Interviewer: The target is arylformamidase from Betaproteobacteria: MARLDPDWLGRQYDNRARIPEHPEIFDRWAQASALSRESLSRRLDVAYGNGPSETLDVFPAPHADAPVLVYIHGGWWRSFDKRDHSFIAPSFVHAGAMVVVPNYALCPAVHIEDIAMQMTRALAWTWRHAALYGGDPSRIVVAGHSAGGHLAAMLLCCDWRRVAPDLPPDLLRHALSISGVFELEPLRRTPFLQADLRLTAESARALSPALFPPPASRTLYATVGAEESEEFLRQNSLIQKRWGKRVVPVCEALPGLHHLNVLHDLVDSQARLHGLARELLGLPAARR

The starting design is a 63-residue minibinder: IIKDSYSPEQKKHAREALELLEIPEHENDFMAYIDIVLDLIKDLSDEDQIEIKAAIFEFFFGI

Here is the predicted structure of the unmutated complex.
């Protein structure tokens, strides 16, 4: 009963209400992102598709044959912009990766299905062009936060041969979800989200990776801040329960972190979350 | 998904979108055709757009 109560679901999923300091955190992300873009080699606003939101930023690797990190921002598919997330790039570029940060169109202007299809285009662009920026197209990893964690899991299930005839079936083998959601029916019942998302029972099922067959020969690392709501903790455990430990060998609640400051551990080369991302990228552990 | 309440232009666009989705050559090259389909259905109800997009997902994700 409680898990179906709209007021309870609202309290569980409204991270801005749960984190009163979120405006200061978002300001710090924007400021760090502006500094990141200034300090790194970059190609900004590269078109990966025909829509105005179908652009991405590239931060080239320092050397050839580098792993490629594609970072997908969150915001309940209805908010944020890639420009406020460039702060993810410096620590991974310095570790030897090429970093790609895509933008996407937002609800309610589009549906979540449109966003997922845009991410397949962004991944196709990345595979086709990685070598121009020091990246090895056989070493692409997606990391996503919140709604981006959902998109990362969706992309692991993608049949790339159906996207375009030149794409390899194993274009994406490894992904990291940070505070993701994998079952969307609770979101359909959450009033402050549903106004923009417009989920049906059918679309909620079709967009729930937890209901899919586990993707063969793929790896998802699933992480969540230990201080997050009961529903975010449940969602993270759910994907390992449904996909199994072979596909989801890492499923962790990260001590002392909430829905937003988990990203501070992603960029901290000494933190567990950064280390997990480096493992998926095939990069050596950071030196102390 | 072609509703009697749709205008003639909406009905035409819905038929054209369905025809593009049924062409066998498109099953392995959705990126070449997806923008045309999305443009044709944009004036349909949200419910019908979501239903068509869910059908497209069956080809992308094999579900």
């Amino acid at each position: 009963m409680a898990r179906l109560d709209p007021d309870w679901l609202g309290r569980q999923y409204d991270n801005r209400a749960r984190i009163p300091e979120h405006p200061e955190i978002f300001d710090r992300w924007a400021q760090a992102s502006a500094l990141s873009r200034e300090s790194l080699s970059r190609r900004l606003d590269v078109a990966y598709g025909n829509g105005p939101s179908e652009t991405l930023d590239v931060f080239p690797a320092p050397h050839a044959d580098a792993p490629v990190l594609v970072y997908i921002h969150g915001g309940w598919w209805r908010s944020f912009d890639k420009r406020d997330h460039s702060f993810i790039a410096p620590s991974f570029v310095h570790a030897g990766a090429m970093v790609v940060v895509p933008n996407y169109a937002l609800c309610p202007a589009v549906h979540i299905e449109d966003i997922a299809m845009q991410m397949t285009r962004a991944l196709a662009w990345t595979w086709r062009h990685a070598a121009l920026y020091g990246g090895d197209p056989s070493r692409i990893v997606v990391a996503g936060h919140s709604a981006g964690g959902h998109l990362a899991a969706m992309l692991l299930c993608c049949d790339w041969r159906r996207v375009a005839p030149d794409l390899p079936p194993d274009l994406l083998r490894h992904a990291l979800s940070i505070s993701g959601v994998f079952e969307l029916e609770p979101l359909r019942r959450t009033p402050f989200l549903q106004a923009d998302l417009r989920l049906t029972a059918e679309s909620a099922r079709a967009l729930s990776p937890a209901l899919f067959p586990p993707p063969a020969s793929r790896t998802l690392y699933a992480t969540v801040g230990a201080e997050e709501s009961e529903e975010f903790l449940r969602q993270n455990s759910l994907i390992q329960k449904r996909w199994g430990k072979r596909v989801v060998p890492v499923c962790e609640a990260l001590p002392g972190l909430h829905h937003l400051n988990v990203l501070h551990d992603l960029v901290d080369s000494q933190a567990r979350l950064h280390g997990l991302a480096r493992e998926l990228l095939g990069l050596p552990a950071a030196r102390r | 998904i072609i509703k009697d309440s749709y205008s003639p232009e909406q009905k035409k666009h819905a038929r054209e979108a369905l025809e593009l989705l049924e062409i066998p050559e498109h099953e392995n090259d959705f990126m070449a055709y997806i923008d045309i389909v999305l443009d044709l259905i944009k004036d349909l109800s949200d419910e019908d757009q979501i239903e068509i997009k869910a059908a497209i997902f069956e080809f992308f994700f094999g579900i």

Where does it sit?

Designer: The structures here are computed, so every effect on binding is a prediction, not a measurement. Binder helix 3 and the loop before it meet the target's R162 to P165 stretch, while binder D35 pairs with target R121. Binder helix 4 runs from the target's polar R198, H111, E113 and D114 to a more hydrophobic patch around M154, C158 and F212.

Interviewer: Where does the first step, M31E+E58K, land relative to the start?

Designer: Above it in predicted binding, so it becomes the incumbent, the design we build on. In helix 3, M31 rests against target R121, A124 and V163. E31 keeps the backbone hydrogen bond to V163 and adds a salt bridge to target R128. In helix 4, E58 has no lasting partner, whereas K58 pairs with target E202. Both mutations match opposite charges, and either could supply the gain.

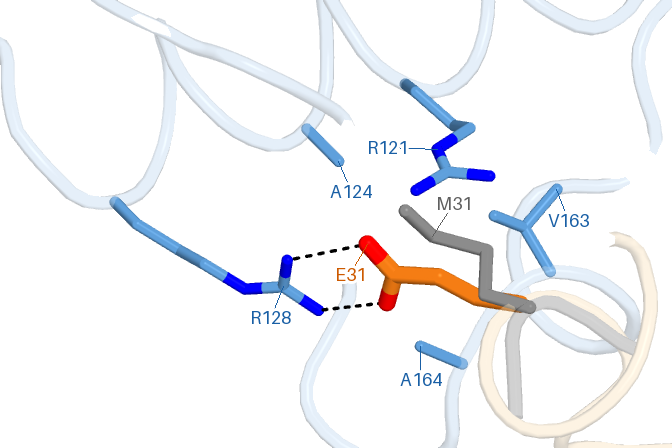
M31E, with the old side chain gray, the new one orange, and target residues including R121, R128 and V163 blue. Each close-up shows one of several predicted models, with close polar atoms joined by dashes; the discussion ignores those that don't recur across predictions.

Interviewer: Evaluate the effect of F57I on affinity.

Designer: Predicted affinity increases greatly, and I57 stays. F57, on helix 4, contacts target E113, A116, M154 and L207. Isoleucine keeps only E113 and L207, while binder K58 now reaches target A206. I infer that the ring is too bulky here, and that a smaller side chain lets the helix settle better despite touching less.

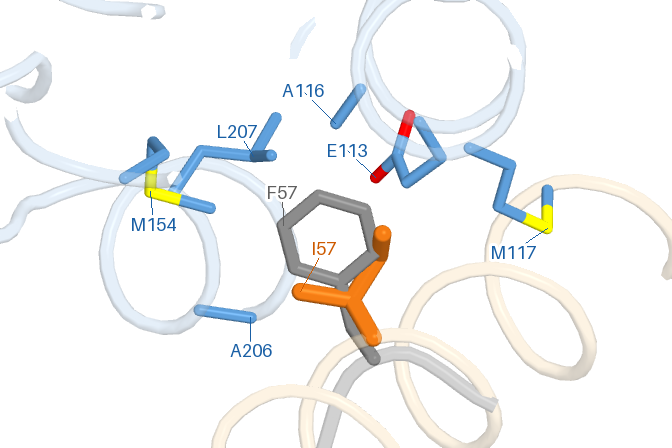
F57I among target E113, A116, M154, A206 and L207.

Interviewer: Quick question: does F59I+F60L make it bind better?

Designer: Yes, modelled binding goes up, and both carry forward. Near the end of helix 4, F59 lies against target R162 and hydrogen-bonds to it through the backbone, while I59 only grazes it. L60 gives up the ring's contact with target M117 but keeps R162, V163 and the backbone bond to D159. These contacts don't explain the gain.

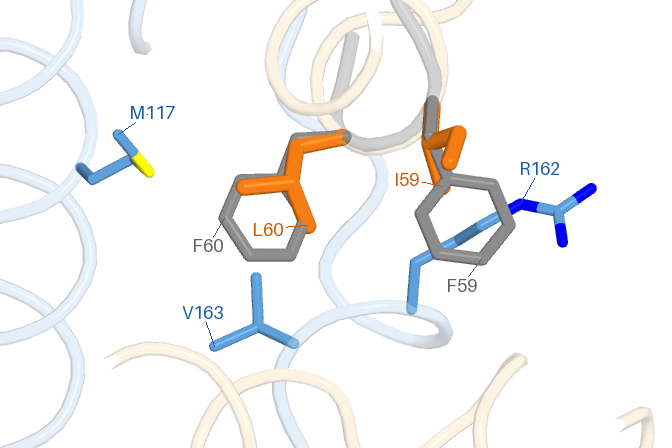
F59I+F60L beside target M117, R162 and V163.

Interviewer: Is E27S an improvement?

Designer: No, predicted binding is neither better nor worse, so the incumbent stands. E27, in helix 2, hardly reaches target R162, whereas serine hydrogen-bonds to it. Elsewhere, binder D46 loses some packing with target R198. A new hydrogen bond may do little more than replace one with water.

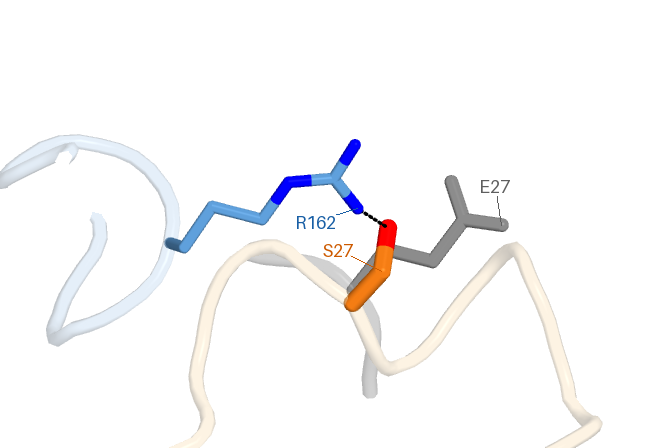
E27S next to target R162.

Interviewer: Where does K53N+F61M land relative to the incumbent?

Designer: Below it in the predictions, so both helix 4 mutations are dropped. N53 hydrogen-bonds to target H111 and D114 but lacks lysine's salt bridge to D114. M61 keeps target M154 and C158, trading A116 and T120 for C157 and F212. Binder I57 and I63 also slip off target A206. The lost charge pair is a plausible cause, though this step doesn't isolate it.

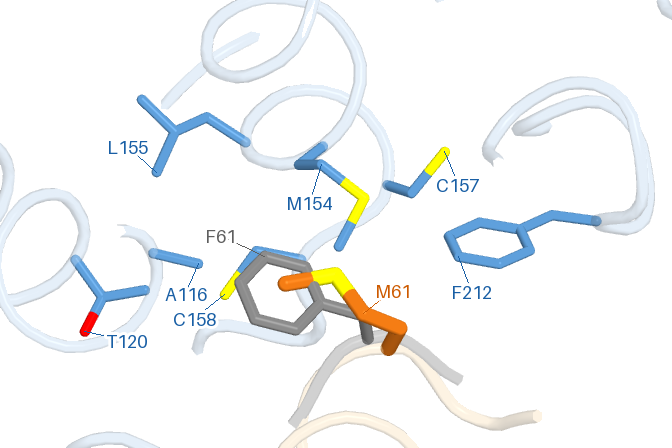
F61M amid target A116, T120, M154, C158 and F212.

Interviewer: What does D29N do to affinity?

Designer: Nothing discernible in the model, and D29 stays. Either side chain, in the loop before helix 3, leans on target P165, although the variant loses the contact between binder I57 and target A206. The negative charge at 29 appears dispensable.

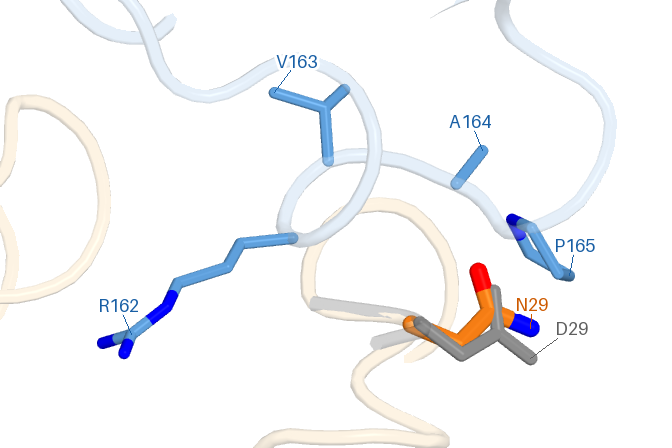
D29N along target R162 to P165.

Interviewer: Does F30V+A54T make it bind better?

Designer: Yes, predicted binding rises, making this the incumbent. V30, in helix 3, preserves the backbone bonds to target R162 and V163. On helix 4, A54 only brushes the target, while threonine's hydroxyl can reach E113 with a hydrogen bond. Binder E27 gains a salt bridge and N28 a hydrogen bond to target R162, though I57 and F61 lose some packing. The benefit could be local or indirect, and neither mutation can take sole credit.

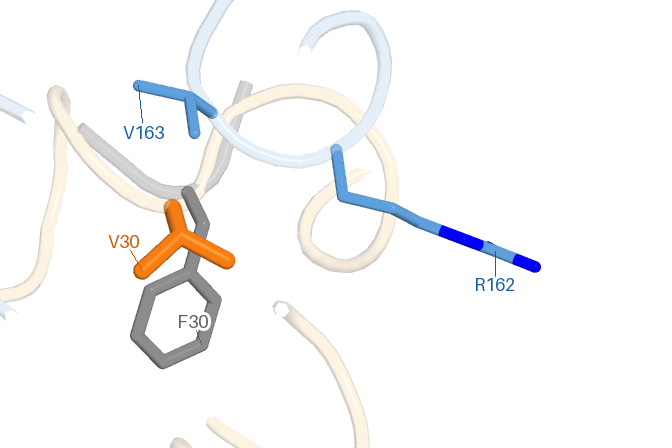
F30V beside target R162 and V163.

Interviewer: Does D29F+D46Y represent an improvement?

Designer: No, a predicted regression, and it is set aside. F29 spreads over target R161, A164 and P165 but loses the backbone bond to R162, which binder E27 and N28 also release. On helix 4, D46 has a hydrogen bond to target H111 and a salt bridge to R198. Y46 lies against both and bonds to the R198 backbone. Added aromatic surface seems a poor exchange for those polar links.

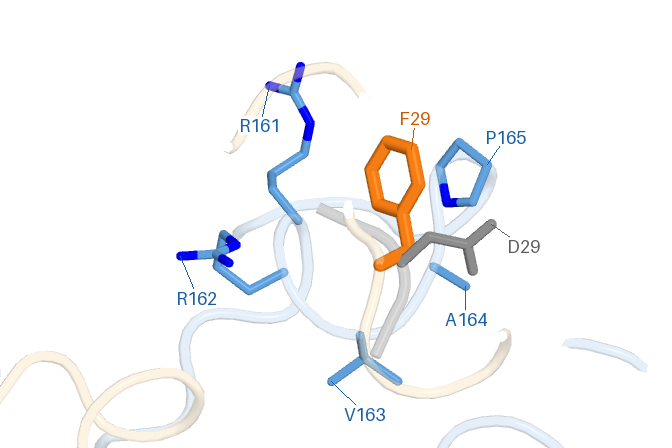
D29F along target R161 to P165.

Interviewer: Where does N28W+I50L land?

Designer: On par in predicted binding, so neither is kept. In helix 2, W28 swaps asparagine's hydrogen bond to target R162 for packing against R161 and R162. In helix 4, L50 still meets target H111, with S203 in place of T200. These look like even trades, though opposing effects could cancel.

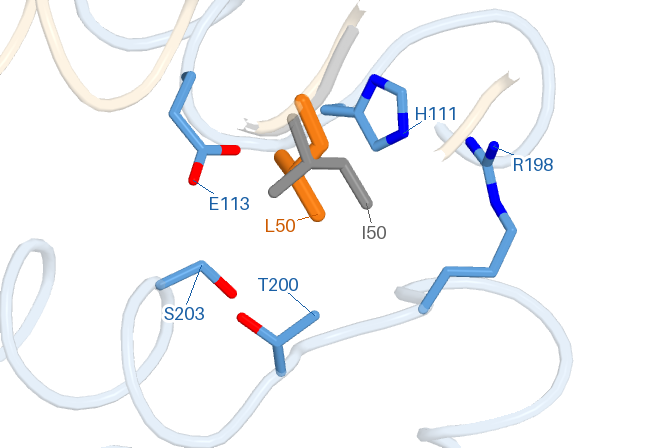
I50L near target H111, T200 and S203.

Interviewer: Evaluate E27S again, now on this incumbent.

Designer: It has no discernible effect on computed affinity, and E27 remains. This time serine's hydrogen bond replaces a full salt bridge to target R162. That suggests this particular bridge is worth little more than a neutral polar contact.

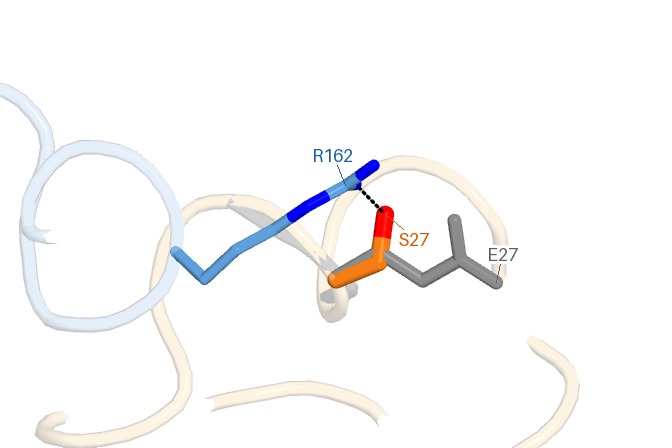
E27S with target R162.

Interviewer: Quick question: does D46F+Q49N help?

Designer: No, it is predicted to bind far worse, and is discarded. F46 loses aspartate's links to target H111 and R198, and its helix 4 neighbor N49 loses glutamine's faint touch on H111. Neither finds a lasting partner. The whole binder shifts, and its E27, N28 and D29 lose their bonds to target R162. I suspect D46 holds this end in place, but Q49N may contribute.

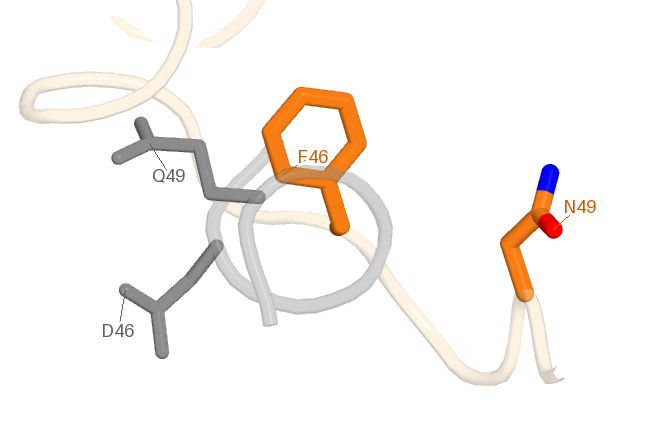
D46F+Q49N, with the old binder laid onto the new pose.

Interviewer: Is T54R+I57N an improvement?

Designer: No, modelled binding is about equal, so the incumbent holds. R54 abandons the hydrogen bond to target E113 and lies against E202 and A206, while binder K58 loses its bridge to E202. N57 stays against target E113 and adds a hydrogen bond to its backbone, perhaps compensating. At least in this pairing, position 57 accepts a compact polar residue, consistent with size mattering more than hydrophobicity.

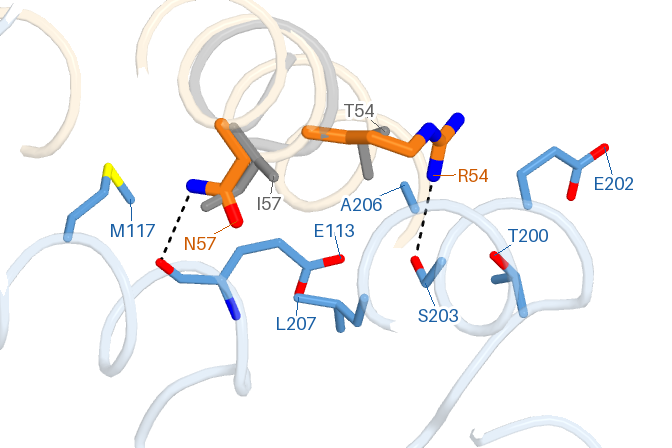
T54R+I57N facing target E113, E202, A206 and L207.

Interviewer: How does D29N+F61H compare with the incumbent?

Designer: Level with it in the predictions, and not adopted. N29 keeps the backbone bond to target R162 and the contact with P165. H61 occupies phenylalanine's place against target M154, C157 and C158, adding F212 and a hydrogen bond to the M154 backbone. Binder N28, I59 and L60 lose contacts with target R162. Those losses, or the cost of burying a polar ring, may offset the new bond.

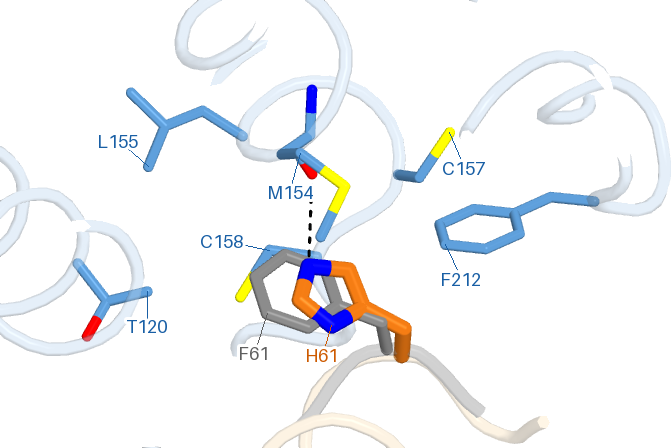
F61H among target M154, C157, C158 and F212.

Interviewer: What is the effect of D35L+D46Q on affinity?

Designer: Predicted affinity decreases, so both aspartates stay. In helix 3, L35 escapes the like charge of target E54 but forfeits a hydrogen bond to target N50 and the salt bridge to R121. Q46 hydrogen-bonds to target H111 and R198 without pairing charges. Binder residues 27 to 29 also lose their bonds to target R162. Removing acids opposite arginines probably hurts, though I can't divide the cost between them.

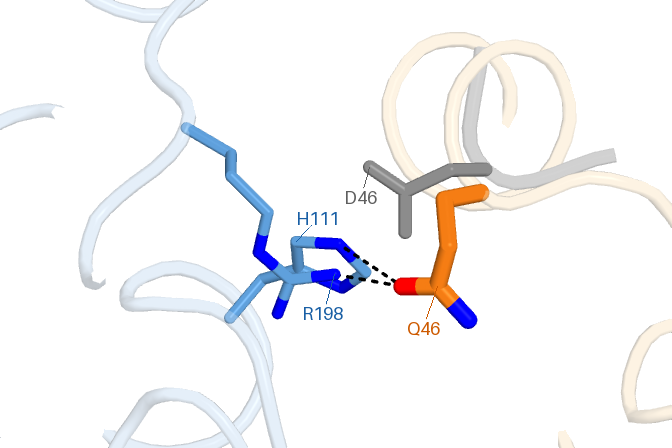
D46Q beside target H111 and R198.

Interviewer: Does N28E+K58R make it bind better?

Designer: No, expected binding stays about the same, and the incumbent is unchanged. E28 loses the hydrogen bond to target R162 and merely skims that region, while R58 preserves the salt bridge to target E202. Either positive residue seems to serve at 58, and N28's bond looks nonessential.

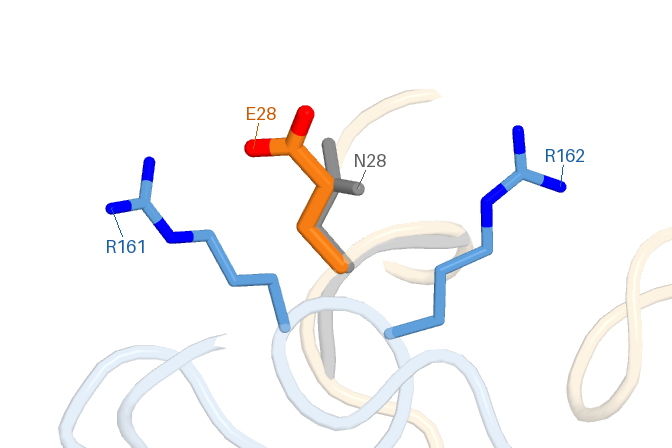
N28E near target R161 and R162.

Interviewer: Does E27D represent an improvement?

Designer: No, it is predicted to be neither better nor worse, and isn't kept. The shorter acid scarcely reaches target R162, and the salt bridge goes. As with serine, the lack of a penalty suggests that position 27 contributes little.

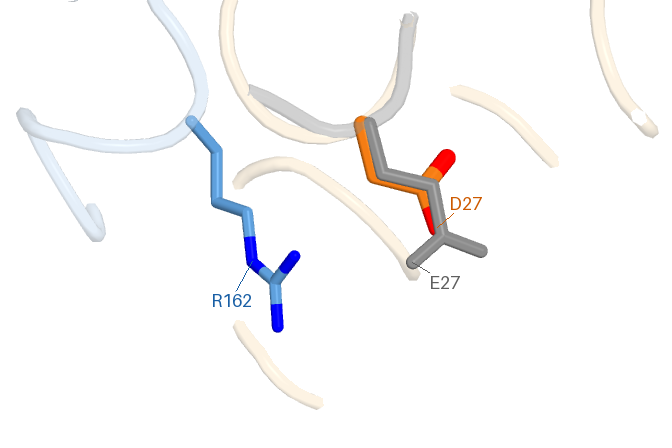
E27D next to target R162.

Interviewer: Where does D29L+K53Y land?

Designer: Far below the incumbent in predicted binding, so it is rejected. L29 retains aspartate's contacts with target R162 and P165. Y53 still lies against target H111, E113 and D114, but has only a hydrogen bond in place of the D114 salt bridge, and loses the H111 bond and M117 contact. Binder D46 and T54 also lose their hydrogen bonds to the target. That points toward K53Y disrupting a polar network, although it isn't tested alone.

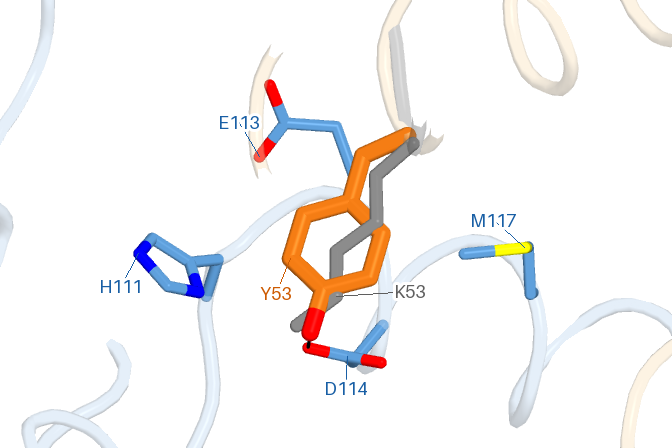
K53Y against target H111, E113, D114 and M117.

Interviewer: Which design comes out best overall?

Designer: The one carrying F30V+M31E+A54T+F57I+E58K+F59I+F60L. It is predicted to bind far better than the start, with a confidently modelled interface. Its sequence is: IIKDSYSPEQKKHAREALELLEIPEHENDVEAYIDIVLDLIKDLSDEDQIEIKTAIIKILFGI

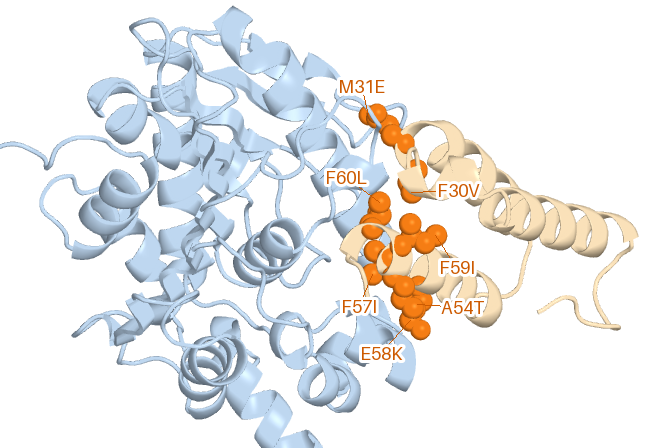
The final complex, with the target pale blue, the binder pale orange, and side chains that differ from the start as orange spheres.

Interviewer: What does this target want from a binder?

Designer: The predictions favor matched charges along helix 4: aspartate at 46 for target R198 and H111, lysine at 53 for D114, and lysine or arginine at 58 for E202. Threonine at 54 suits target E113. Position 57 favors a compact residue such as isoleucine, the clearest gain from a single mutation, while 61 takes phenylalanine or histidine against the target's M154 patch. Aliphatic residues suit 59 and 60.

Around helix 3, they favor acids at 31 and 35 facing target R128 and R121, with binder residues 29 to 31 bonding through their backbone to target R162 and V163. Binder positions 27, 28 and 50 appear tolerant. The predictions argue against phenylalanine at 57 and against giving up the charges at 35, 46 or 53, especially for aromatic rings at the latter two, though the evidence on those charges comes entirely from paired mutations.